Tuning a nanobody against a bacterial imine deaminase

The target, a bacterial reactive intermediate/imine deaminase: MKKLIHTDHAPKALGPYSQAVLDGDTLFLSGQIGIEAETGKFVEGGVEAQTHRVLKNIAAVLEAAAMGMENIVKTTIYLASMEDFQKVNEIYSRYFVKNPPARATVEVARLPLGALVEIEAIARK

The starting nanobody: EVQLVESGGRLVRTGGSLRLSCAASGFTDDIILSGWFRQAPGKEREVVAAIDSLAELTWHADFVKGRFTISRDNAKNTVYLQMNSLKPEDTAVYYCAANTVLLSIRSEESYDYWGQGTQVTVSS

Computed backbone of the complex, before any changes:
Amino acid sequence: MKKLIHTDHAPKALGPYSQAVLDGDTLFLSGQIGIEAETGKFVEGGVEAQTHRVLKNIAAVLEAAAMGMENIVKTTIYLASMEDFQKVNEIYSRYFVKNPPARATVEVARLPLGALVEIEAIARK
Amino acid sequence: EVQLVESGGRLVRTGGSLRLSCAASGFTDDIILSGWFRQAPGKEREVVAAIDSLAELTWHADFVKGRFTISRDNAKNTVYLQMNSLKPEDTAVYYCAANTVLLSIRSEESYDYWGQGTQVTVSS
Repeated sequence: MKKLIHTDHAPKALGPYSQAVLDGDTLFLSGQIGIEAETGKFVEGGVEAQTHRVLKNIAAVLEAAAMGMENIVKTTIYLASMEDFQKVNEIYSRYFVKNPPARATVEVARLPLGALVEIEAIARK
Repeated sequence: EVQLVESGGRLVRTGGSLRLSCAASGFTDDIILSGWFRQAPGKEREVVAAIDSLAELTWHADFVKGRFTISRDNAKNTVYLQMNSLKPEDTAVYYCAANTVLLSIRSEESYDYWGQGTQVTVSS
């Protein structure tokens, strides 16, 4: 049975999507960009700050589903520039300490609203 | 040596207030998870409130929402539990717990370090 997940601690869904959808034991999280929930604006500090914000947003959505980062089984990282890979990877590693998820990383032509990084995730209980 | 030391547990009357403190020492890494758990006689230990300092999240169990508030003073490396509107069913040993890695804040298994506990007794 499909359940929509919502939290005020992550950016509001501004379109035809949910922050996450729980179907059985599997949580499908929408991609997150480096926007603060309370202001709706990008954090200052470039890709490093945006990566932290993305991962904090993901953590907030997981908490709303009573899950943590250790429940993530898959991530996909979308970069505006592959030159940012090492910076993003260093920060990412702080959030995935035990049993890190499967991962893909790709460079894309553009990200929403000019974001430098977007990360989507799939989590499991 | 890594230590978590709770203080502030005592006897209080129904409707009263109490603040618990948990002082951390001996940690070489930043504390990421901080939590308060409680165990009443004959019951399983349960999470009361928690802070995730990396993701900047705070959580409180429904049975204490609006009455208890967890907070942290980074300068003193101390975590607090402000307990208001106390009820007899809040009587328990309260434990401080922590970890230096990011894991689920509600799960007891996420916390590698534990204090010895402090007794809170709420009288009718």

All structures and outcomes here are computed, and none is measured in an experiment. Residues are numbered sequentially along each chain, not by an antibody scheme.

The site spans target helices and their adjoining loops. In the binder's CDR2, L54 rests on target R94 and Y95, E56 forms a salt bridge with target K56, L57 lies against target A59, A60 and E63, and W59 hydrogen-bonds to that same E63. In CDR3, V101 meets target V97, L102 meets target M69 and Y95, L103 and S104 engage target E70, and I105 and R106 converge on target E63.

Each candidate mutates the best binder so far, called the template, and is compared with it.

What does S104Y do in CDR3?

Prediction: The modelled interface improves, and this becomes the template. Serine offers only a backbone hydrogen bond to target E70. Tyrosine keeps it, lies along target A66, M67 and G68, and hydrogen-bonds to the A66 backbone. Small alanine and glycine residues probably leave room for a flat ring, outweighing binder L102's lost contact with target M69.

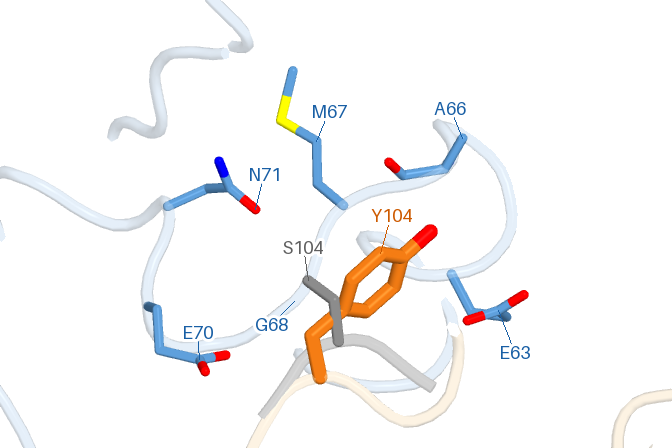
S104Y beside target A66, M67, G68 and E70, with the old side chain gray, the new one orange and target residues blue. Only one of the repeated predictions is pictured each time, with dashes for its possible hydrogen bonds; the description keeps to bonds found in a majority of the models.

How does A55L fare in CDR2?

Prediction: It is far inferior by the score. Alanine only grazes target K56, A59 and Y95, and with leucine the binder cannot be placed reliably. The gap may be too tight for a branched side chain.

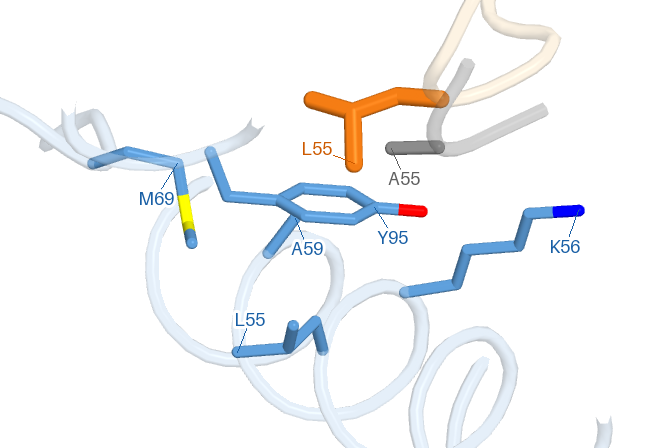
A55L near target K56, A59 and Y95.

What about L102W in CDR3?

Prediction: The modelled interface deteriorates sharply. Leucine sits against target Y95, whereas the tryptophan candidate finds no dependable binding position. Both are hydrophobic, so size or shape is the likelier problem.

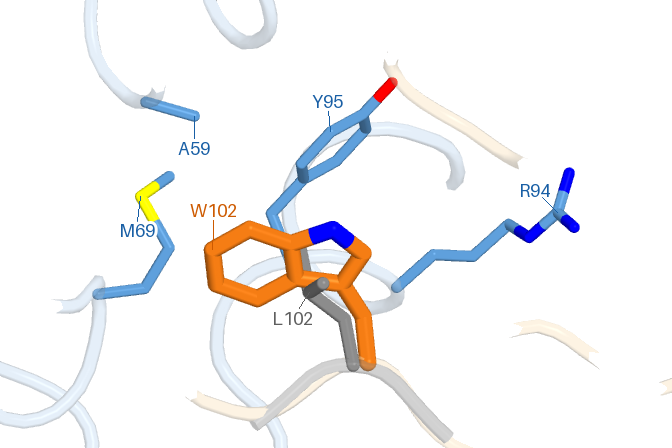
L102W overlaid on the template's pose, near target M69 and Y95.

What if CDR3 takes a positive charge through Y104K?

Prediction: This candidate is far inferior by the score. Lysine touches target E70 but gives up tyrosine's hydrogen bonds and its coverage of target A66 to G68. Binder W59 and R106 also lose hydrogen bonds to target E63, although binder L54 gains one to target Y95. A flexible chain seems a poor substitute for the ring.

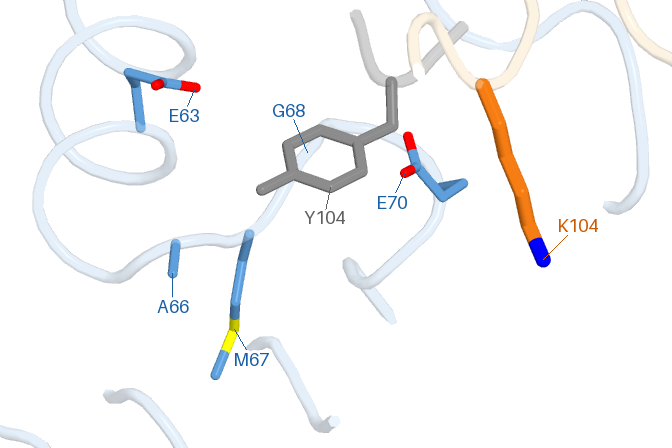
Y104K beside target A66, M67, G68 and E70.

And a negative charge in CDR2, through L57E?

Prediction: A large deterioration of the modelled interface follows. Leucine covers target A59 and A60, while glutamate leaves the binder's placement uncertain. Alanine methyl groups cannot compensate a charge, which may explain the result.

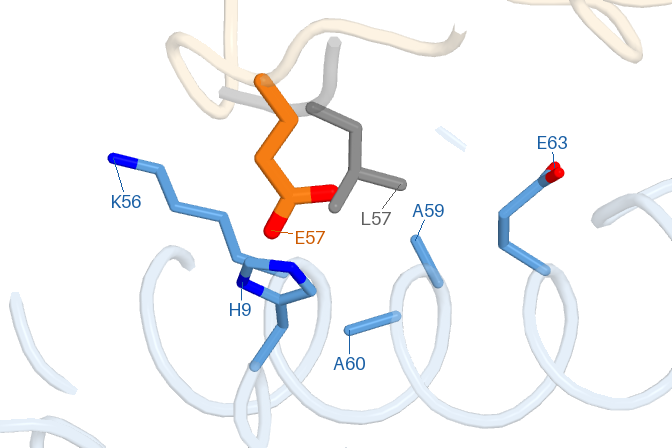
L57E overlaid on the template's pose, near target A59, A60 and E63.

How does V101E+Y104L+I105L perform in CDR3?

Prediction: By the score it is far inferior. In the template, these positions respectively touch target V97, cover the target's A66 to G68 loop and brush target E63. The candidate yields no trustworthy complex, and the blame cannot be assigned to one mutation.

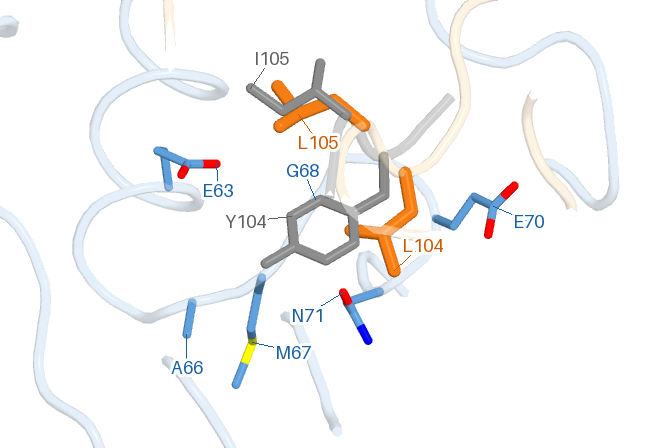
Y104L and I105L near target E63, A66, M67 and G68.

What follows from L54G in CDR2?

Prediction: The modelled interface deteriorates greatly. Glycine removes the side chain that leans on target R94 and Y95, and no convincing arrangement emerges. Lost nonpolar contact and a more flexible loop could both contribute.

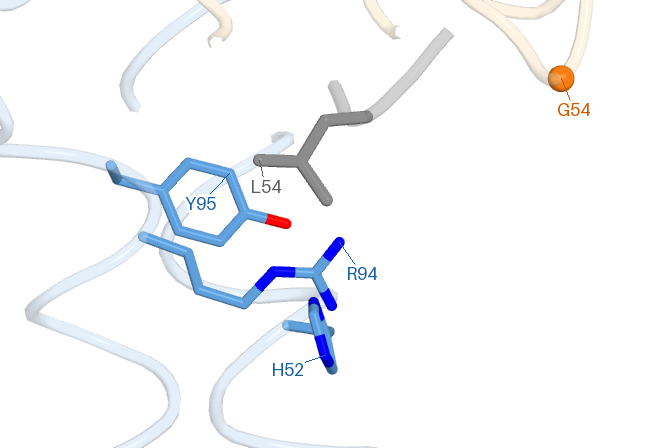
L54G overlaid on the template's pose, near target H52, R94 and Y95.

What happens when both loops change, in L57G+L102Q+Y104F?

Prediction: The combination is far inferior by the score, and its docking is unresolved. It removes the leucine over target A59 and A60, makes the contact with target Y95 polar, and drops the tyrosine hydroxyl beside target A66. These effects cannot be separated, so phenylalanine alone is not ruled out.

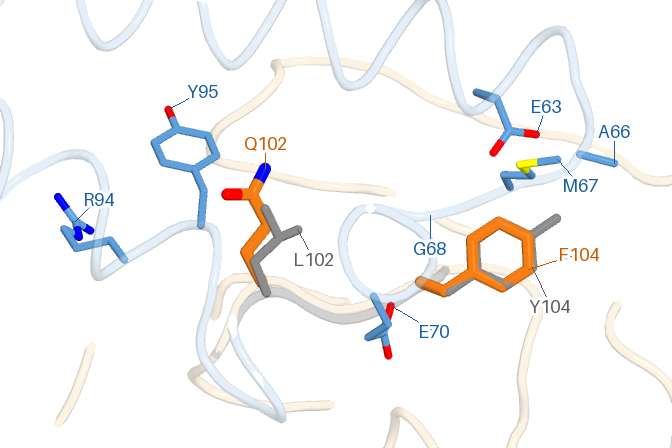
Y104F and L102Q overlaid on the template's pose, near target A66, G68 and Y95.

Where does S53T+V101Y+I105M, spanning CDR2 and CDR3, land?

Prediction: It is superior by the score, and all three mutations enter the template. Binder Y101 reaches target K98 as well as V97, M105 settles against target E63 where isoleucine only brushed it, and position 53 still makes no lasting contact. Binder L102 regains target M69, while binder W59 loses its hydrogen bond to target E63. Longer reach plausibly helps, but this candidate isolates no single mutation.

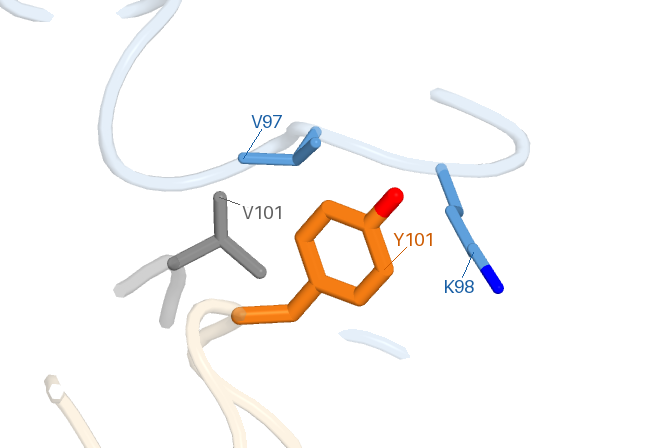
V101Y beside target V97 and K98.

What does L102P do to CDR3?

Prediction: The modelled interface improves, and proline joins the template. Leucine's steady partner at this stage is target M69, whereas proline touches both M69 and Y95. Its compact ring may fit where tryptophan's bulk apparently does not, and may also steady the loop.

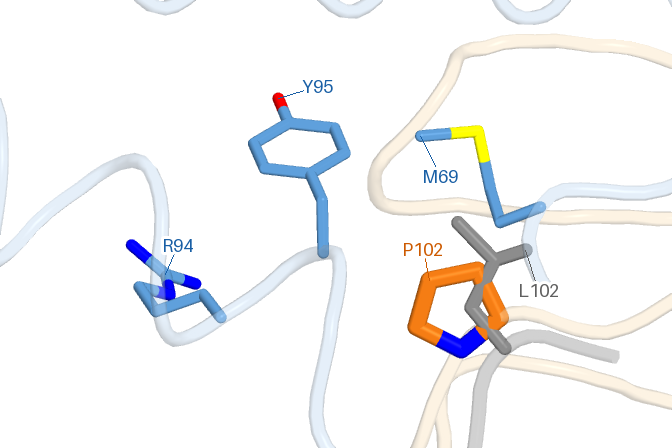
L102P beside target M69, R94 and Y95.

How about three CDR3 neighbours at once, L103N+Y104W+M105K?

Prediction: The result is far inferior by the score. The template residues lie on target E70, the A66 to G68 loop and E63, respectively, and replacing them leaves the complex ill-defined. Offering lysine to an acidic patch does not rescue this combination, though the individual effects are unknown.

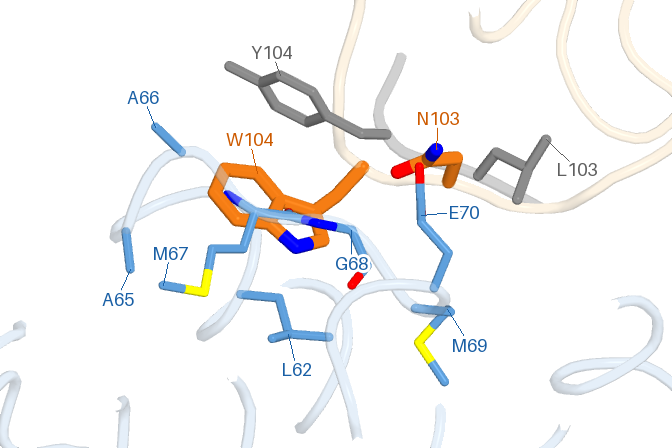
Y104W and L103N overlaid on the template's pose, near target A66, M67, G68 and E70.

What comes of L54W in CDR2?

Prediction: The modelled interface deteriorates severely. Tryptophan trades leucine's contact with target R94 for target L55 and K56, keeps Y95, and forms hydrogen bonds with K56 and Y95. Binder E56 and L57 gain partners but lose close contact with target K56 and A59, respectively, and binder Y101 leaves target K98. The bulky ring seems to win its contacts by shifting the wider interface.

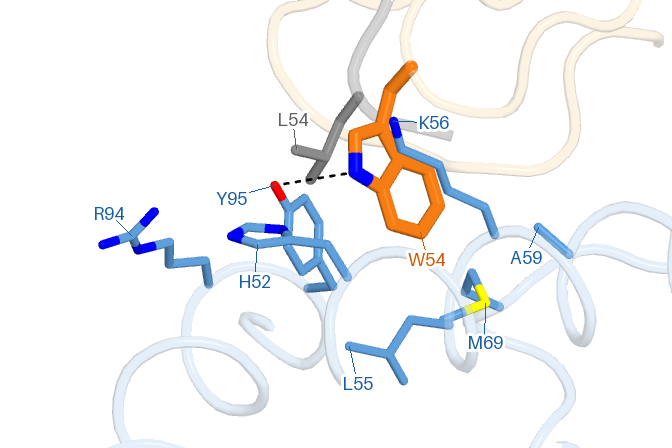
L54W among target L55, K56, R94 and Y95.

How does a different ring in CDR3, Y101H, compare?

Prediction: It proves far inferior by the score. Histidine keeps target V97 but loses K98, while binder E56 gains a salt bridge to target R53 and binder P102 picks up target V97. Tyrosine's larger ring may lie better along the lysine's hydrocarbon stem.

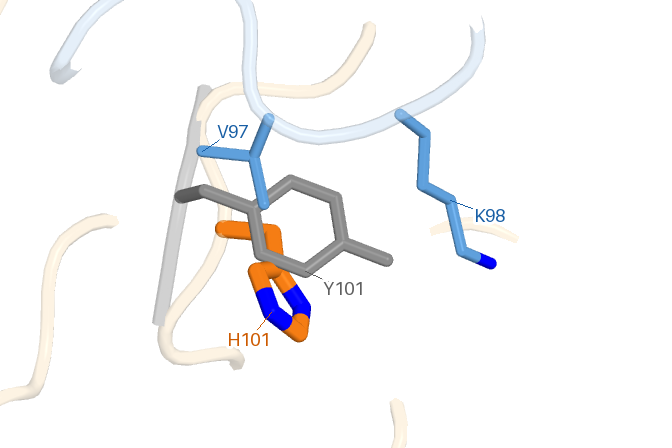
Y101H beside target V97 and K98.

And Y101E at the same position?

Prediction: The modelled interface deteriorates, though less than with histidine. Glutamate only skims target V97 and K98 and forms no salt bridge with the lysine. Binder L57 gains target E63, and binder P102 gains target V97. Losing tyrosine's broad surface probably hurts, but the contacts do not explain why histidine costs more.

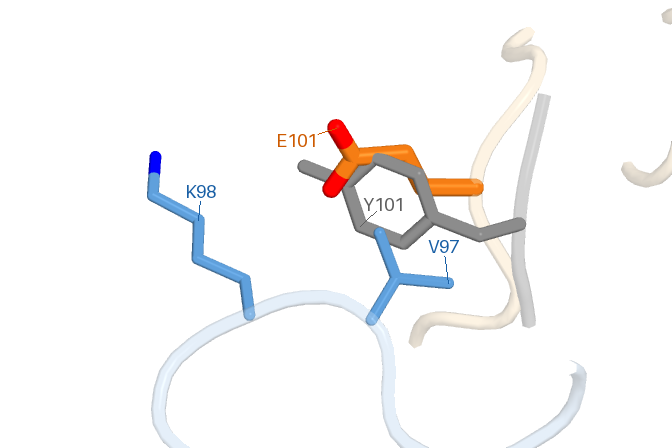
Y101E beside target V97 and K98.

What is the effect of E56N in CDR2?

Prediction: The candidate is far inferior by the score. Glutamate lies against target K56 and pairs with its charge. With the shorter, neutral asparagine, the binder has no reliable placement, suggesting that charge, reach or both matter here.

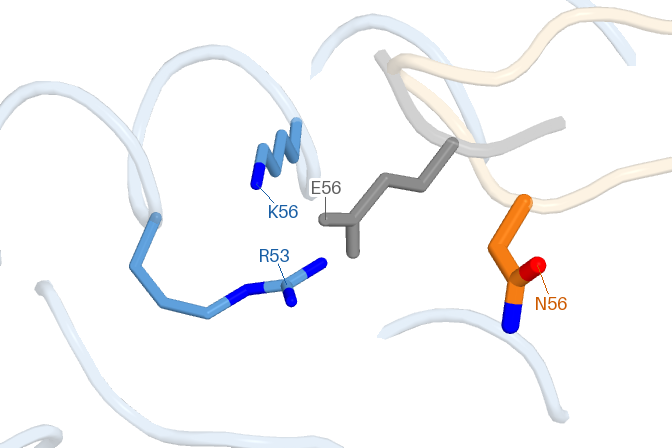
E56N near target R53 and K56.

The best design carries S53T+V101Y+L102P+S104Y+I105M. It is far superior to the start by the score, and its interface is predicted with confidence.

Its sequence: EVQLVESGGRLVRTGGSLRLSCAASGFTDDIILSGWFRQAPGKEREVVAAIDTLAELTWHADFVKGRFTISRDNAKNTVYLQMNSLKPEDTAVYYCAANTYPLYMRSEESYDYWGQGTQVTVSS

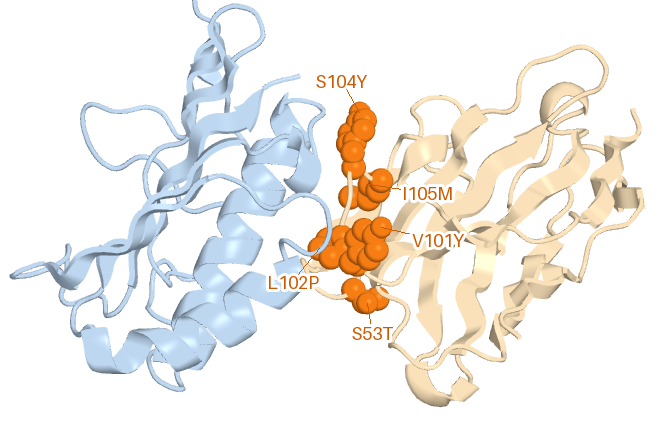
The whole final complex, with the target pale blue, the binder pale orange and side chains that differ from the start as orange spheres.

For this target, the predictions favor keeping three of the binder's CDR2 contacts: a medium-sized hydrophobic residue at 54 against target R94 and Y95, glutamate at 56 for target K56, and a nonpolar side chain at 57 over target A59 and A60. Binder position 55 appears to need a small residue.

In CDR3, they favor tyrosine at 101 across target V97 and K98, a compact proline at 102 against target M69 and Y95, and tyrosine at 104 along target A66 to G68. Binder L103 on target E70, and binder M105 and the salt-bridging R106 on target E63, complete the modelled interface, though none is tested alone.

The predictions argue against added bulk at binder positions 54, 55 and 102, glycine at 54, and asparagine at 56. They also disfavor glutamate at 57, histidine or glutamate at 101, and lysine at 104: even beside its charged residues, this target seems to prefer a well-fitted nonpolar or aromatic surface to a newly added charge.